Student: The target is a response regulator receiver domain-containing protein from Pedobacter: MEKVEILVVGCNPEILAVILRLINANEQWNATGAASYAETIDFLQSGTYSLLLLGAGLAEDEETGLRDFASANFPDLKIVDHFGGGSGLLFAEIYQALT

The starting design is a 94-residue minibinder: PEWLRYYEEYGYPFPPPDMSEEERKRAEEIFDRIDTELALRLLEAMTPEERKEFFSFAKKNPGLEFMEFLRRFRKVLAEKNPELLEKVEKARRQ

How does it sit?

Tutor: Binder helices 2 and 3 lie against the target helix spanning S87 to Q96, while binder L64 and F66 form backbone hydrogen bonds with target loop residue G85. All structures and binding outcomes here are computed predictions, not assay measurements. Each design mutates the reference, meaning the best binder so far.

Student: Does T36E improve recognition of the target?

Tutor: Yes, predicted recognition improves, and this becomes the reference. On helix 2, threonine rests against target F91. Glutamate keeps that contact and adds target S87, probably through its longer reach.

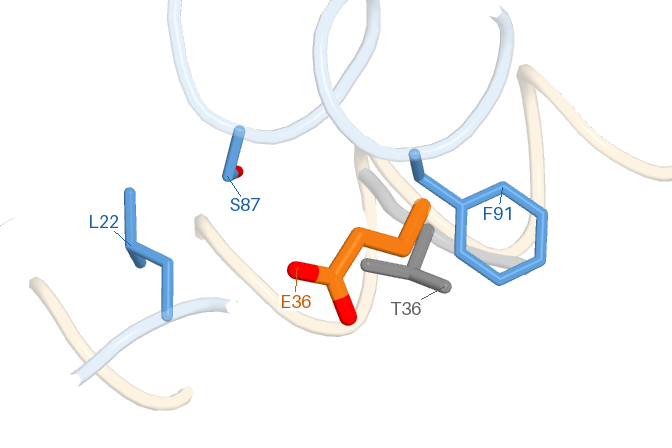
T36E, with the old side chain gray, the new one orange, and target L22, S87 and F91 blue. Here and below, any dashes link polar atoms that lie close in one sampled model; some don't hold up in repeat predictions, and the text doesn't count them.

Student: Does F55W with G63D tend to improve or spoil binding?

Tutor: It is predicted to spoil it badly. In the reference, binder F55 lies against target L89, A92, E93 and Q96, and binder G63 bonds to target F83's backbone. The variant has no reliable placement. Tryptophan may be too bulky, but either mutation could be responsible.

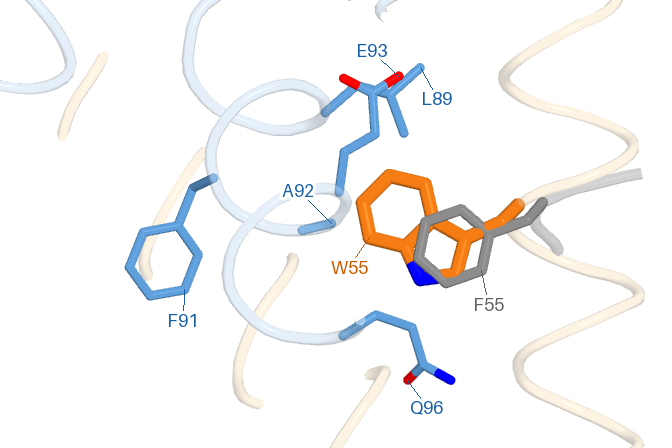
F55W overlaid on the reference pose, with target L89, F91, A92, E93 and Q96.

Student: Could R33Y with A39R weaken the interaction?

Tutor: Yes, a large loss is predicted, with no convincing complex. Binder R33 only grazes target A25, whereas binder A39 sits against target G88. Such a close approach probably leaves no room for arginine, though that mutation isn't isolated.

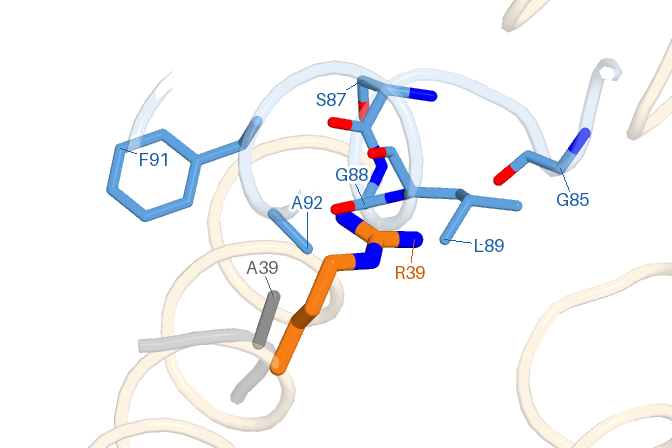
A39R overlaid on the reference pose, with target G85, S87, G88, L89, F91 and A92.

Student: Is binding preserved with R51A?

Tutor: No, predicted binding drops sharply, and the pose becomes uncertain. From helix 3, the arginine hydrogen-bonds to target Q96. Alanine's side chain cannot, which suggests this polar contact is an anchor.

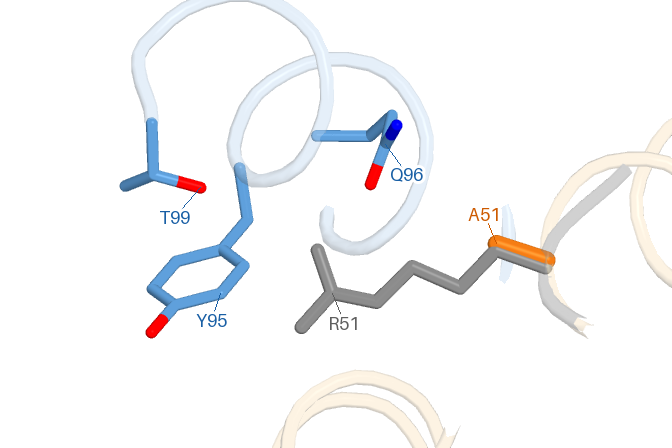
R51A overlaid on the reference pose, with target Y95, Q96 and T99.

Student: Do E65L and F66N confer better recognition?

Tutor: No, modelled recognition is far worse, with no dependable pose. Binder E65 merely brushes target G85, but binder F66, on helix 4, covers target G88 and L89. Small, polar asparagine plausibly fails to bury that patch, although E65L may contribute.

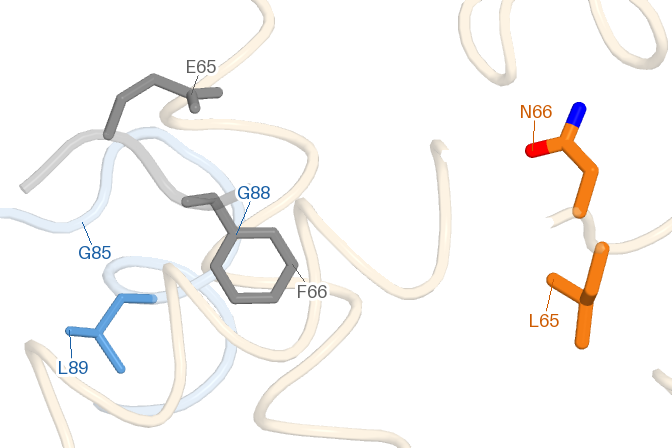
F66N and E65L overlaid on the reference pose, with target G85, G88 and L89.

Student: Do D32E and F66W help or harm binding?

Tutor: They are predicted to help, and both join the reference. The longer glutamate on helix 2 keeps contact with target L22 and S87, losing a side-chain hydrogen bond to the latter but gaining a salt bridge with target R21. Tryptophan still covers target G88 and L89, without the backbone bond to target G85, and binder F69 now meets target L89. Neither mutation can take sole credit.

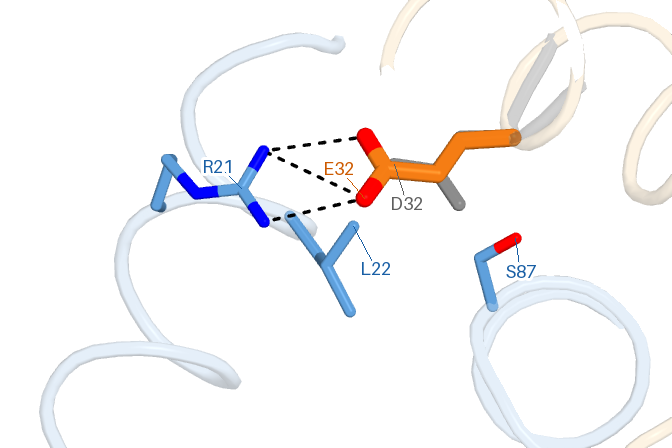
D32E with target R21, L22 and S87.

Student: Could D35N with E65S weaken the interaction?

Tutor: Unlikely; it is expected to strengthen, so both carry forward. Before and after, binder position 35 only skims target S87 and G88, as binder position 65 does target G85. Two negative charges go, but the contacts don't explain the gain.

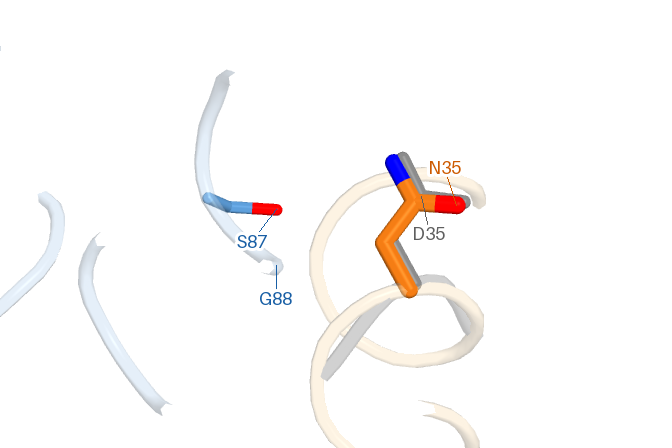
D35N with target S87 and G88.

Student: Does the L40K design preserve binding?

Tutor: Yes, predicted binding is essentially preserved, and the reference keeps leucine. Both side chains lie against target F91 and Y95, so lysine's long hydrocarbon stem apparently substitutes. Binder E44 also gains packing and a hydrogen bond with target Y95, without net benefit.

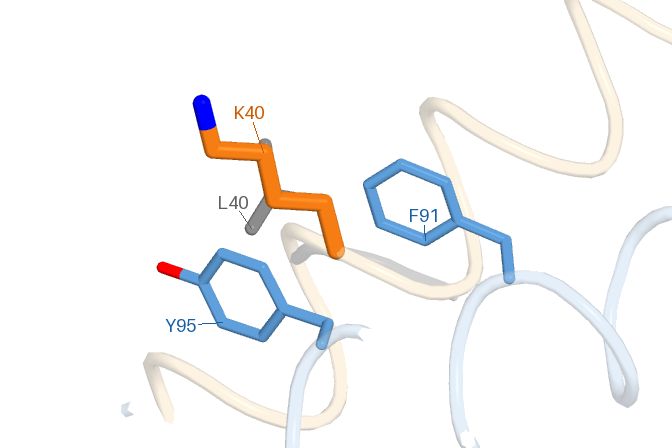
L40K with target F91 and Y95.

Student: Does K52E with W66F improve recognition?

Tutor: No, computed recognition worsens greatly. Binder position 52 has no lasting target contact either way. Phenylalanine still covers target G88 and L89 and restores the backbone bond to target G85, while binder F55 gains target L89 and binder F54 loses target A92. The smaller ring may shift the packing, but earlier references contain it too, and the charge reversal could matter.

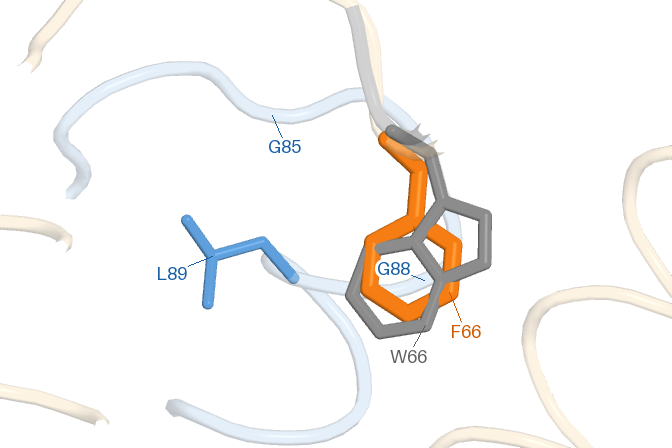
W66F with target G85, G88 and L89.

Student: Do Y10L and R51V tend to improve or spoil binding?

Tutor: They spoil it severely in the prediction, leaving no trustworthy pose. Binder Y10, on helix 1, hardly reaches target G86. Valine cannot replace arginine's hydrogen bond to target Q96, and given R51A, that is the likelier cause.

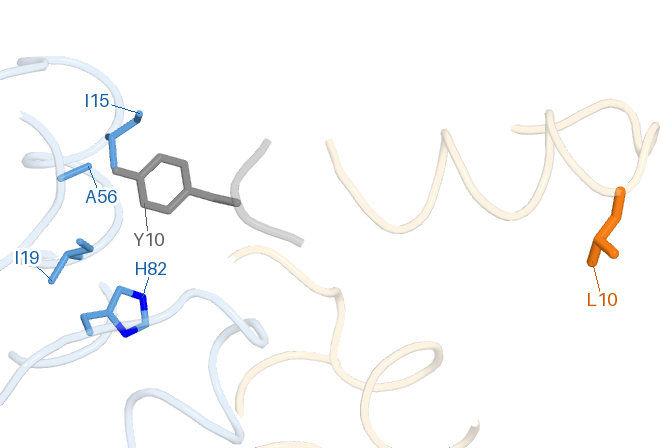
Y10L overlaid on the reference pose, with target I15, I19, A56 and H82.

Student: Could E36R weaken the interaction?

Tutor: Yes, it is predicted to weaken it. Arginine keeps target F91 but loses target S87, and binder E32 loses its backbone hydrogen bond to that serine. Binder N35 bonds there instead and binder W66 reaches target G85, apparently without compensating. Glutamate seems to suit this spot because, unlike threonine or arginine, it meets both target S87 and F91.

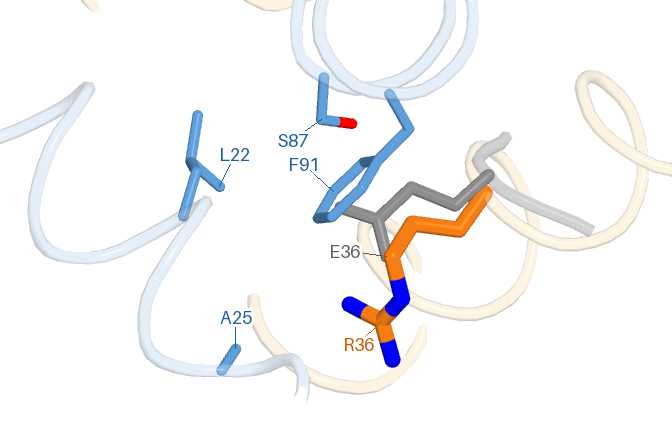
E36R with target L22, A25, S87 and F91.

Student: Is binding maintained with E9K and P62A?

Tutor: No, modelled binding is reduced. Binder position 9 makes no consistent contact, and alanine, like proline, rests on target F83. The contacts leave this unexplained, though proline may usefully stiffen the binder loop.

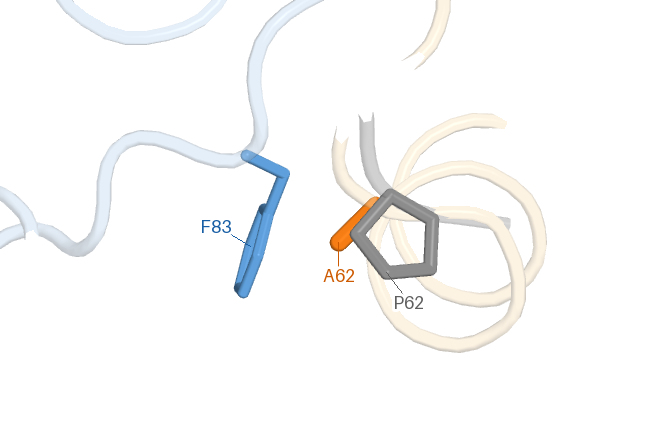
P62A with target F83.

Student: Do G11S and G63T improve recognition?

Tutor: No, predicted recognition is about the same, so the reference stands. Binder position 11 stays without a regular contact, and threonine retains the loop's bond to target F83. That bond joins backbones, which may be why glycine is replaceable.

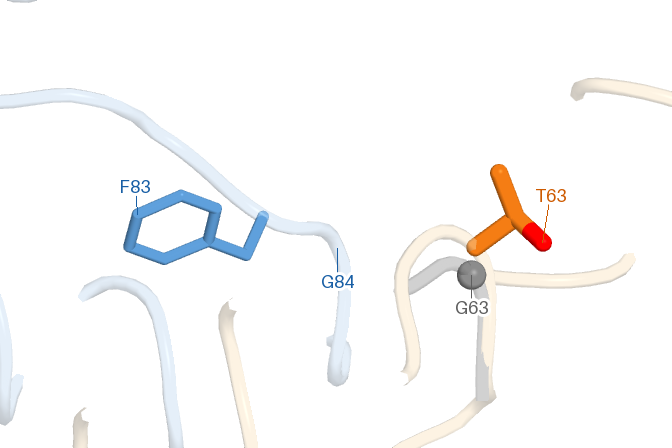
G63T with target F83 and G84.

Student: Does F54A help or hurt binding?

Tutor: It is predicted to hurt it greatly, with no credible placement. The helix 3 phenylalanine presses against target L89 and A92, and alanine probably leaves a hole in that hydrophobic contact.

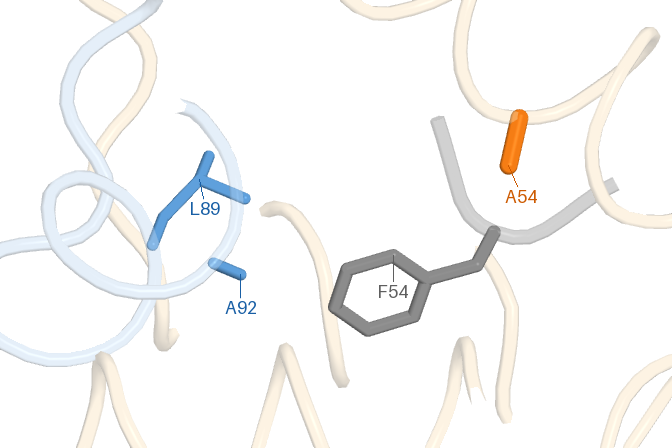
F54A overlaid on the reference pose, with target L89 and A92.

Student: Could Y12D with F54W weaken the interaction?

Tutor: Yes, the computed interaction is far weaker. Tryptophan still meets target L89 and A92, and binder position 12 has no stable target contact either way, so the contacts offer no explanation. The larger ring may fit poorly, or aspartate may disturb the binder's fold.

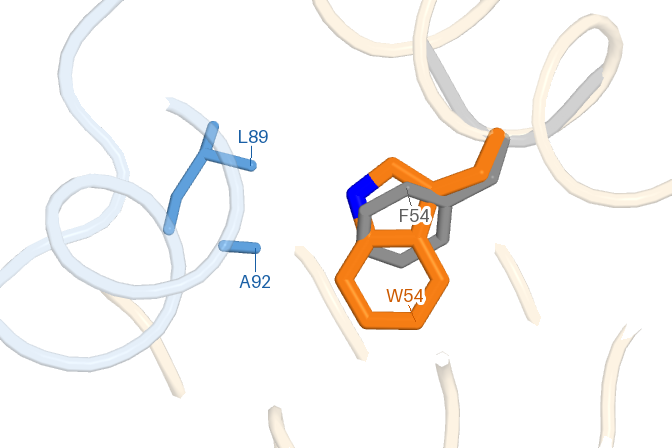
F54W with target L89 and A92.

Student: Is binding preserved with L40P and L43F?

Tutor: No, predicted binding falls steeply, and no clear pose emerges. In the reference, binder L40 touches target F91 and Y95, and binder L43 touches target A92 and Y95. Proline could break helix 2, phenylalanine could crowd the interface, or both.

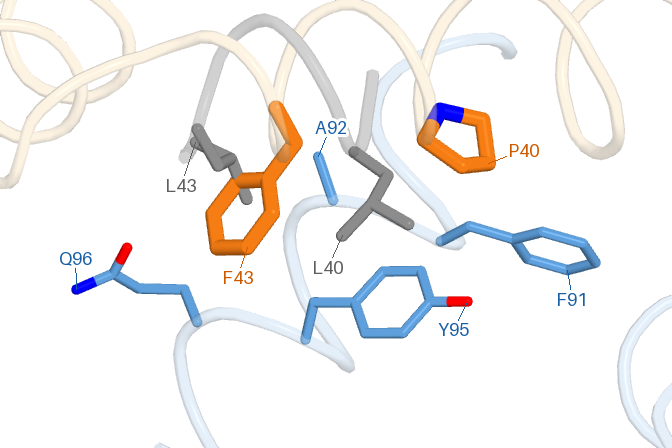
L43F and L40P with target F91, A92, Y95 and Q96.

Student: Which design is best overall?

Tutor: The one carrying D32E, D35N, T36E, E65S and F66W, predicted to bind far better than the start, with a confidently modelled interface: PEWLRYYEEYGYPFPPPDMSEEERKRAEEIFERINEELALRLLEAMTPEERKEFFSFAKKNPGLSWMEFLRRFRKVLAEKNPELLEKVEKARRQ

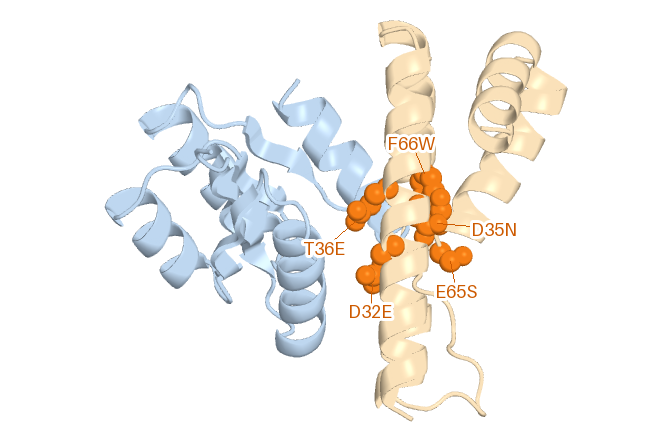
The final complex, with the target pale blue, the binder pale orange and the mutated side chains as orange spheres.

Student: What does this target want from a binder?

Tutor: The predictions favor a hydrophobic face fitted to the target helix: small A39 against target G88, L43 against target A92 and Y95, and aromatic F54, F55 and W66 around target L89 and A92. Binder position 40 accepts leucine or lysine against target F91 and Y95.

Around that face, they favor binder R51 bonding to target Q96, binder E36 spanning target S87 and F91, and a loop whose backbone bonds to target F83 and G85. Binder E32, reaching target R21, is supported only together with W66, and binder N35 only together with S65.

They disfavor trimming binder R51 or F54 to alanine, and arginine at binder position 36. Less certainly, since the mutations come in pairs, they argue against extra bulk at binder positions 39, 43, 54 and 55, a smaller side chain at 66, losing P62, and proline within helix 2.